# Editing a minibinder against a type 1 glutamine amidotransferase domain-containing protein

The target is a type 1 glutamine amidotransferase domain-containing protein from Actinomycetota.

Target sequence: MTQVLFVISAADRWTLDDGTVHPSGYWAEEVAVPHRIFSEAGWEITVATPGGKAPTLDRLSLGVAGGMPGKRREVKAYLDSIESTLAHPAALDSVDANEFDLVFYPGGHGPMEDLAYDATSGALLAERLASGKPLALLCHAPAAILAATRADGTSPFAGYRMTGLSNREELLNRFAKKAPWLLEDRLKDAGVEYSKGLIPLRPHVVVDRNLYTGQNPQSSKDLASRLLADVGSSASDGPLGVH

Starting binder sequence: MTELEKEVDKAMKKAKKLIKDPKNADEDEVHKAFGRFMDLAEKPDLSEKEEEKVLKRGIKLYQKFIKKLEKEAKQ

Predicted starting complex, target first:
């Protein structure tokens, strides 16, 4: 049975450049859509957060910023159906990432607030990347790699192709002007080979070695489908399966 | 023409003006012009069809703006 670790931000806020605090957390679609796809495939999902603190839903992700009304209703209904799982996450420092076939970081602005500075997550990410086992990050979740700095200040992610929420997409966020930093810029500064789609707000998935990244919430389905195919392929020996 | 239709038409005209010359568009004006579609879509008395229509228009226009801006940057 395929084992997936969801590492979700425990932040309930995003601290802006002027010191004001905006309520925030995880992005509904980025948890709901991948979780549903993996769960329906029979994969077992463990949710972990820094300190085991229940993650906070960013309410904006269920409003117009979260997409069309029909999708928002489906996403909300699914999150309600897994509420007990989300309410009782494991503590991140109590899990062994090597026990999981996939480590998946969903986004929202929460990762910008806590995971970008979390030593436990940073160590997990560095070890996971080096192991060659599948690692996936979605939207703002690539901010978490900023905590994975070597002693000499370099990033183990330097030279990997990856994506994350683009500056052009962040511009549409009503708090964009007060952002303390922009994800695309920080990823480039860390030495990653940053990639973005030609057209914003459309799916864009980048795969380099064991690193899988999705640019935006709209990439949730395509990223999860790619992971389903790649991580699940070793278990499929059917007539059309890849060996 | 309904009040919503008037406001959407006004927002579309502003967005199309920016699309004509994206290199010279002021960042604050871009944020305001395209953000207006989100504000209109949040109005409490919209049907789901009206909300979807406003959102799709705003998203499509912004995508067109960025596509043209990026194309001109390569020249």
């Amino acid at each position: 049975m395929t084992q997936v670790l969801f590492v979700i931000s425990a932040a309930d806020r995003w601290t802006l450049d002027d010191g004001t605090v905006h309520p925030s957390g995880y992005w509904a679609e980025e948890v709901a859509v991948p979780h549903r796809i993996f769960s329906e495939a029979g994969w077992e999902i463990t949710v972990a957060t820094p300190g085991g603190k229940a993650p906070t839903l960013d309410r904006l992700s269920l409003g117009v910023a979260g997409g069309m009304p029909g999708k928002r209703r489906e996403v909300k209904a699914y999150l309600d159906s897994i509420e007990s799982t989300l309410a009782h996450p494991a503590a991140l420092d109590s899990v062994d990432a090597n026990e999981f076939d996939l480590v998946f970081y969903p986004g929202g602005h929460g990762p910008m607030e806590d995971l970008a500075y979390d030593a436990t997550s940073g160590a997990l990410l560095a070890e996971r990347l080096a192991s060659g086992k599948p690692l996936a990050l979605l939207c703002h979740a690539p901010a978490a790699i900023l905590a994975a700095t070597r002693a000499d200040g370099t990033s183990p992610f330097a030279g990997y192709r990856m994506t994350g929420l683009s500056n052009r997409e962040e511009l549409l966020n009503r708090f964009a002007k007060k952002a303390p930093w922009l994800l695309e810029d920080r990823l480039k500064d860390a030495g990653v080979e940053y990639s973005k789609g030609l057209i914003p707000l459309r799916p864009h998935v980048v795969v380099d070695r064991n690193l899988y990244t999705g640019q935006n919430p709209q990439s949730s389905k395509d990223l999860a489908s790619r992971l389903l195919a790649d991580v699940g392929s070793s278990a499929s020996d059917g007539p059309l399966g890849v060996h | 023409m309904t009040e919503l239709e008037k406001e959407v038409d006004k927002a579309m005209k502003k967005a199309k003006k920016l699309i004509k010359d994206p290199k010279n568009a002021d960042e604050d004006e871009v944020h305001k012009a395209f953000g207006r579609f989100m504000d209109l879509a949040e109005k409490p008395d919209l049907s789901e069809k009206e909300e979807e229509k406003v959102l799709k228009r705003g998203i499509k226009l912004y995508q067109k703006f960025i596509k043209k801006l990026e194309k001109e940057a390569k020249q």

All structures and changes in binding described here come from prediction, not measurement.

1. The first design makes the edit I66F in binder helix 3, where isoleucine rests against target R168 and P200. The calculation favors it, and it becomes the parent sequence, the basis for further edits and comparisons. F66 keeps both partners, while binder H31 gains target L172 and binder Y62 gains target L201. The broad ring probably covers the proline and the arginine's carbon chain more fully.

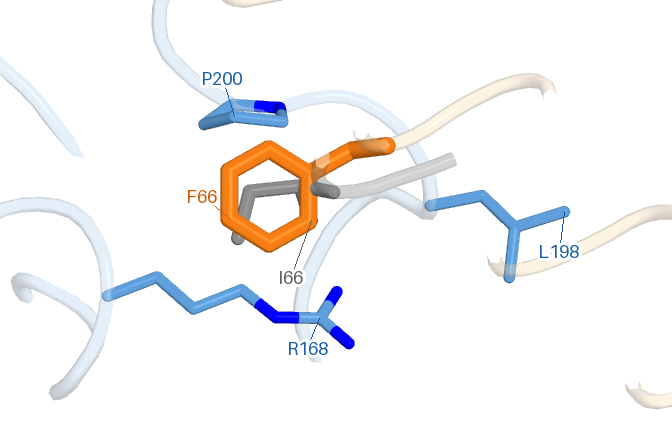
I66F, with the old side chain in gray, the new one in orange, and target R168, L198 and P200 in blue. In every panel, a dashed line is a polar contact in that particular model; the text goes by what most predictions agree on, which may be fewer bonds.

2. E52K reverses the charge of a helix 3 residue lying against target M68. The edit is disfavored and dropped. K52 only grazes target M68 and P69. Looser packing may be responsible, as may placing a positive charge near target R72 and R73.

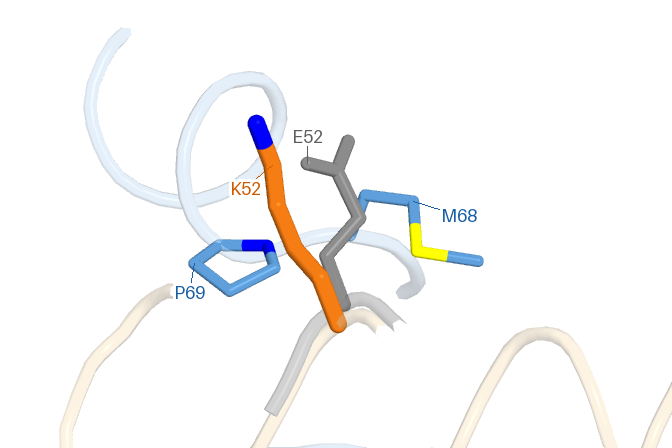
E52K beside target M68 and P69.

3. In helix 2, K32D replaces a lysine that just brushes target R174. The calculation disfavors this design, so K32 stays. D32 has no lasting target contact, and binder A41 now touches target V64. These contacts do not explain the result.

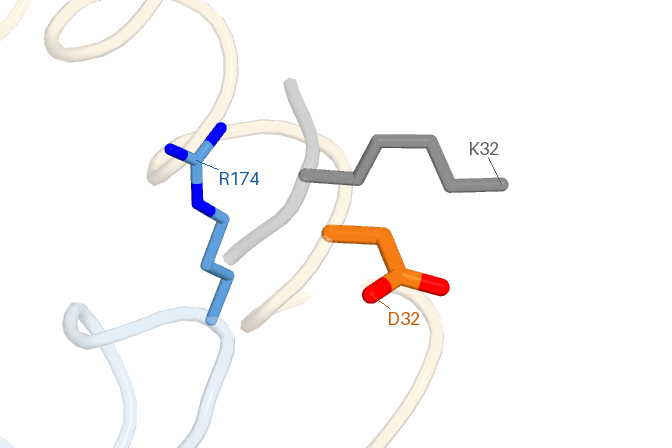
K32D near target R174.

4. K56V, Y62M and Q63W change helix 3 together. In the parent sequence, K56 touches target M68. Y62 hydrogen-bonds to the backbone of target R168 and lies against target L172, P200 and L201, while Q63 meets target I199 and bonds to the backbone of target P200. The combination is strongly disfavored and discarded. V56 and W63 keep the old contacts, and W63 adds target R202, but M62 loses both the hydrogen bond and P200. Removing the aromatic ring is a plausible cause, though no edit is isolated.

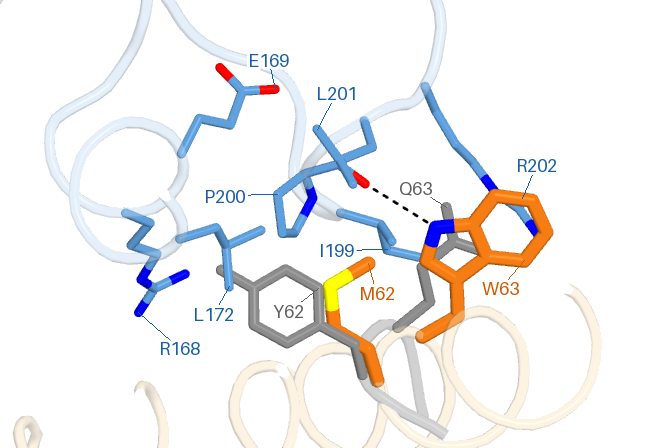
Y62M and Q63W among target R168, L172, I199, P200, L201 and R202.

5. H31F replaces a helix 2 histidine that hydrogen-bonds to the backbone of target R168 and touches target L171 and L172. Disfavored by the calculation, the edit is left behind. F31 packs against target R168 and L171 without the bond, suggesting that this site needs a polar group as well as a ring.

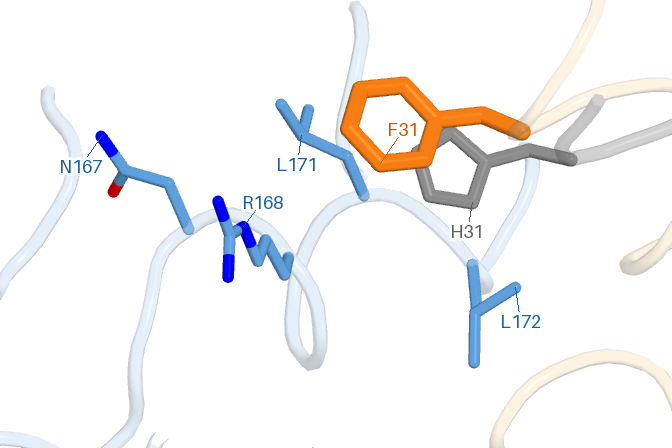
H31F with target N167, R168, L171 and L172.

6. K32R keeps the positive charge on the helix 2 residue that skims target R174. Predicted binding is about the same, and the parent sequence stands. R32 finds no steady partner, so the two basic residues are probably interchangeable at this edge of the interface.

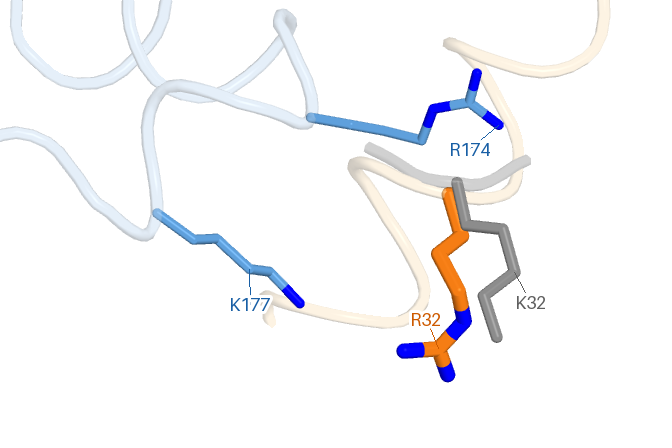
K32R near target R174 and K177.

7. E42D shortens a helix 2 acid that sits against target V64. This design is favored and becomes the parent sequence. D42 still touches V64, so the contacts offer no clear explanation. A shorter acid may simply fit more easily beside the valine.

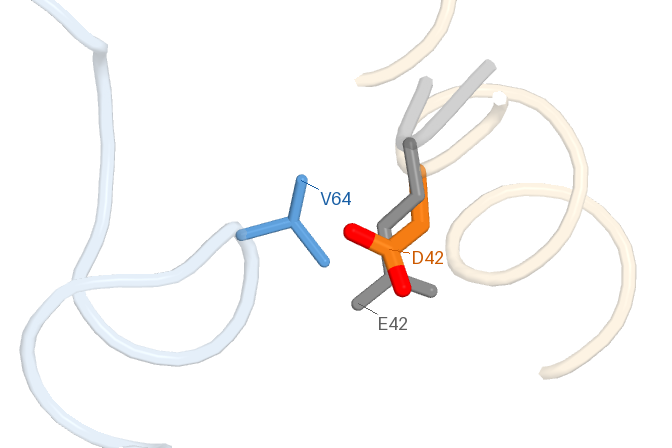
E42D beside target V64.

8. Y62F removes the hydroxyl from the helix 3 tyrosine, which bonds to the backbone of target R168 and contacts target L172, P200 and L201. The calculation disfavors the edit, and it is not adopted. F62 keeps that packing without the bond. Binder Q63 also loses a bond to the backbone of target L201, and binder E70 shifts from target L198 to R168. In these surroundings, the lost hydrogen bonds appear to go uncompensated.

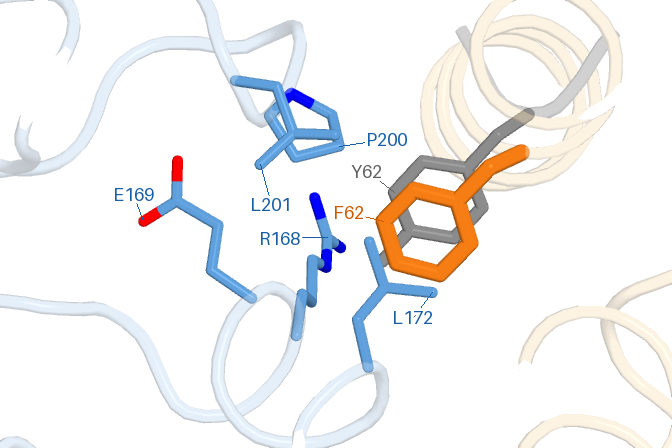
Y62F among target R168, E169, L172, P200 and L201.

9. E51Q, Q63K and E70K make helix 3 more positive. E51 forms a salt bridge with target R72 and touches target V64 and P69. Q63 meets target I199 and bonds to the target backbone at P200 and L201, while E70 leans on target L198. The design is heavily disfavored, and none of its edits is kept. Q51 trades the salt bridge for a hydrogen bond and loses P69. K63 touches target I199, L201 and R202 without the backbone bonds, and K70 stays on L198. Lost polar pairings and repulsion from an arginine-rich surface may both contribute.

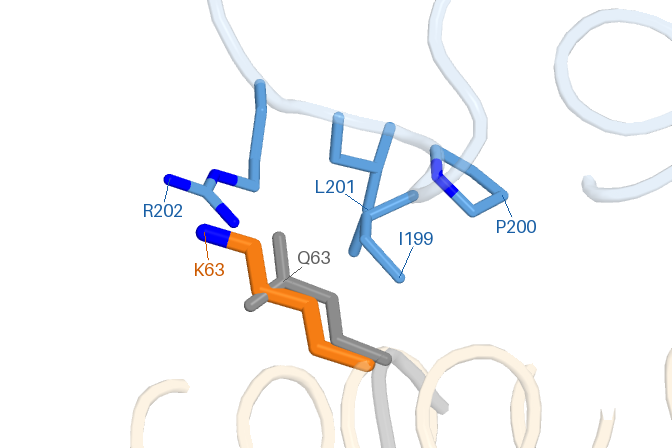
Q63K beside target I199, P200, L201 and R202.

10. G35D in helix 2 accompanies E48W and E52L in helix 3. G35 scarcely reaches target R174, E48 touches target P69 and forms a salt bridge with target R73, and E52 lies against target M68 and P69. The calculation strongly disfavors the set, leaving the parent sequence intact. No reliable bound arrangement emerges, so the new contacts are unknown. Removing acids near R73 could be costly, but the cause cannot be assigned.

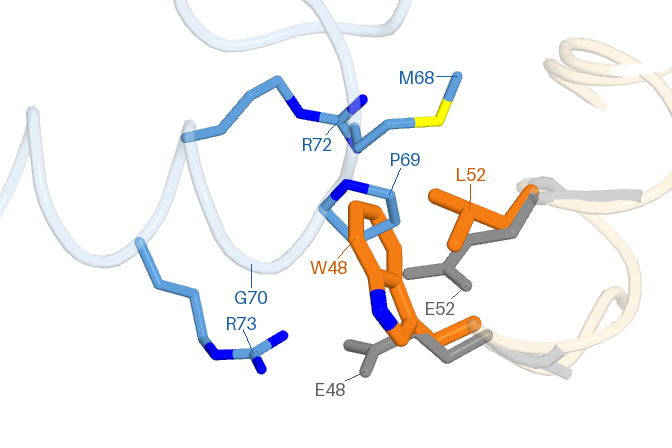
E48W and E52L laid onto the parent's pose, near target M68, P69, G70, R72 and R73.

11. E48D, K67I and E70D all fall in helix 3. E48 pairs with target R73 and touches target P69, K67 rests on target I199, and E70 on target L198. The calculation favors this design, and all three edits enter the parent sequence. D48 and I67 keep the old partners, while D70 forms a salt bridge with target R168. Elsewhere, binder H31 gains target R174 and binder Y62 loses target P200 and L201. The salt bridge and a more hydrophobic neighbor for I199 may help, although their effects cannot be separated.

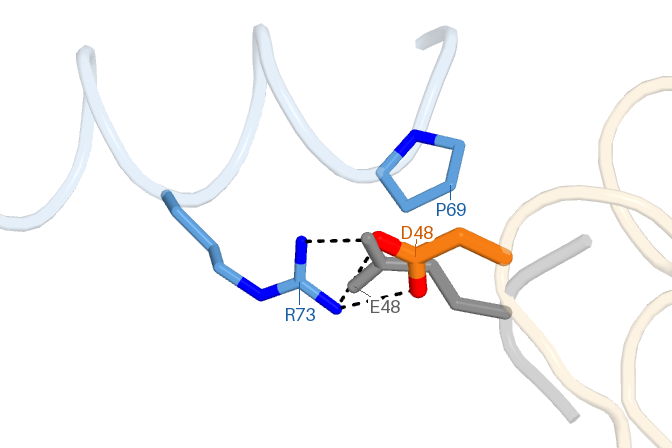
E48D with target P69 and R73.

12. K64E reverses a helix 3 charge that has no steady target partner. The calculation is essentially indifferent, and K64 remains. E64 also makes no lasting contact, which probably explains the tolerance.

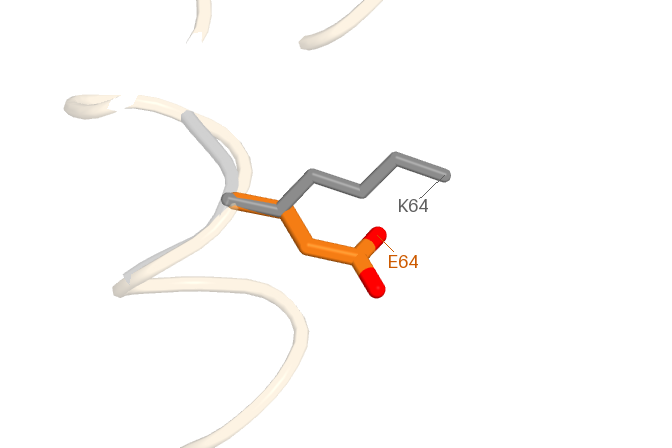
K64E, with no target residue close enough to draw.

13. E50Q neutralizes a helix 3 glutamate that does not regularly touch the target. The edit is neither favored nor disfavored and is not kept. Q50 likewise stays clear, so charge here seems to matter little.

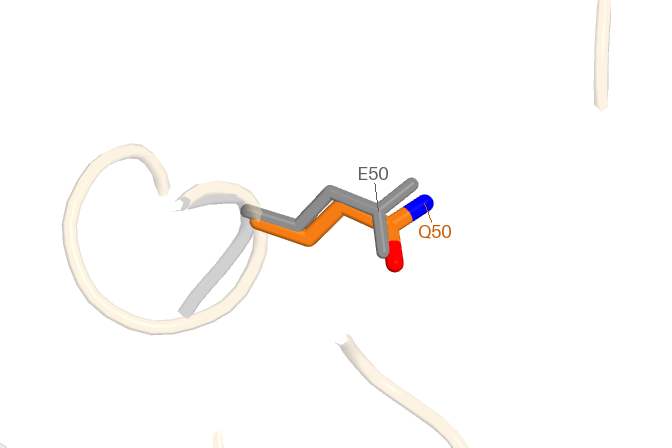
E50Q, with no target residue in drawing range.

14. D45N swaps an acid for an amide at a binder loop position without steady target contact. Little changes in predicted binding, and the parent sequence keeps D45. N45 gains no partner, consistent with a site outside the interface.

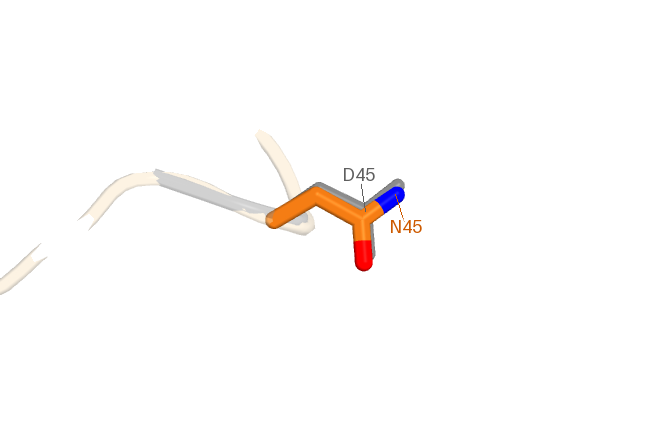
D45N, with no target residue near enough to show.

15. K16R, G35L and Y62F alter helices 1, 2 and 3, respectively. K16 has no steady target contact, G35 only grazes target L172, and Y62 touches L172 while bonding to the backbone of target R168. The combination is favored, and all three edits are kept. R16 stays off the interface, L35 packs against target L172 and R174, and F62 gives up the bond but contacts target L172, P200 and L201. Y62F alone is disfavored in design 8, so its effect may depend on its surroundings, or the added leucine packing may outweigh its cost.

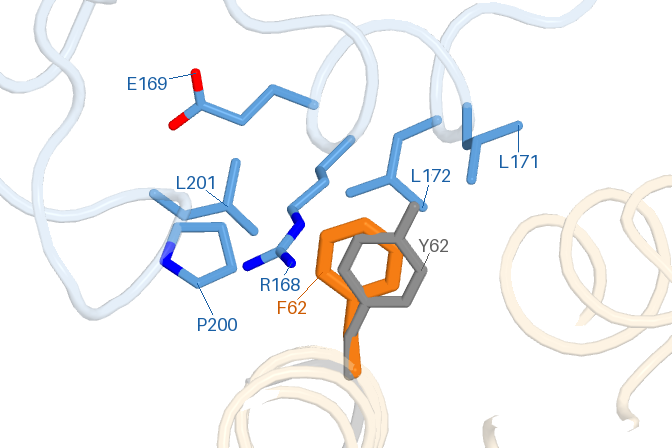
Y62F with target R168, E169, L171, L172, P200 and L201.

Design 15 is the best overall, strongly favored by the calculation over the start and with a confidently predicted interface. It carries K16R, G35L, E42D, E48D, Y62F, I66F, K67I and E70D.

Final binder sequence: MTELEKEVDKAMKKARKLIKDPKNADEDEVHKAFLRFMDLADKPDLSDKEEEKVLKRGIKLFQKFFIKLDKEAKQ

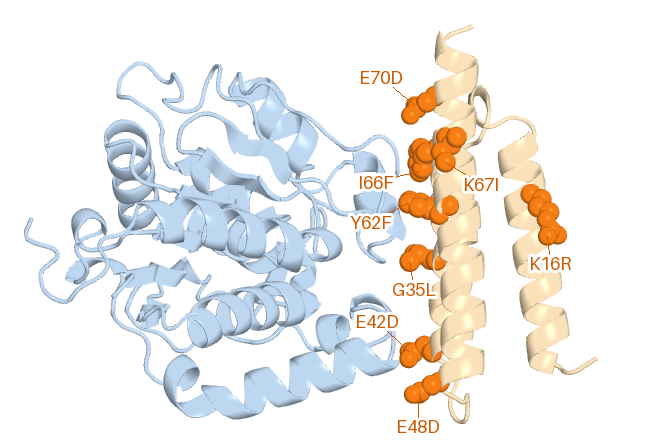
The final complex, with the target in pale blue, the binder in pale orange, and side chains that differ from the start as orange spheres.

Against this target, the predictions favor a hydrophobic face on binder helices 2 and 3, bordered by acids. Binder M38 and L55 cover the target patch at V64, A65 and M68. Binder L35, I59, F62, F66 and I67 cover target L172 and the I199–L201 loop. Phenylalanine is preferred to isoleucine at binder position 66, and every favored design has an aromatic ring at 62. L35, F62 and I67 are supported only as parts of combinations.

Around that face, binder E27 and D28 pair with target K177, and binder D39, D48, E51 and D70 pair with target R174, R73, R72 and R168, respectively. The predictions also favor the shorter acid at binder position 42, and side chains at 31 and 63 that can hydrogen-bond to the target backbone.

They argue against lysine at binder position 52, aspartate at 32, combinations that remove the interface acids of helix 3, and giving up backbone hydrogen bonds without compensating packing. The charge edits tried away from the interface, at binder positions 45, 50 and 64, make little predicted difference.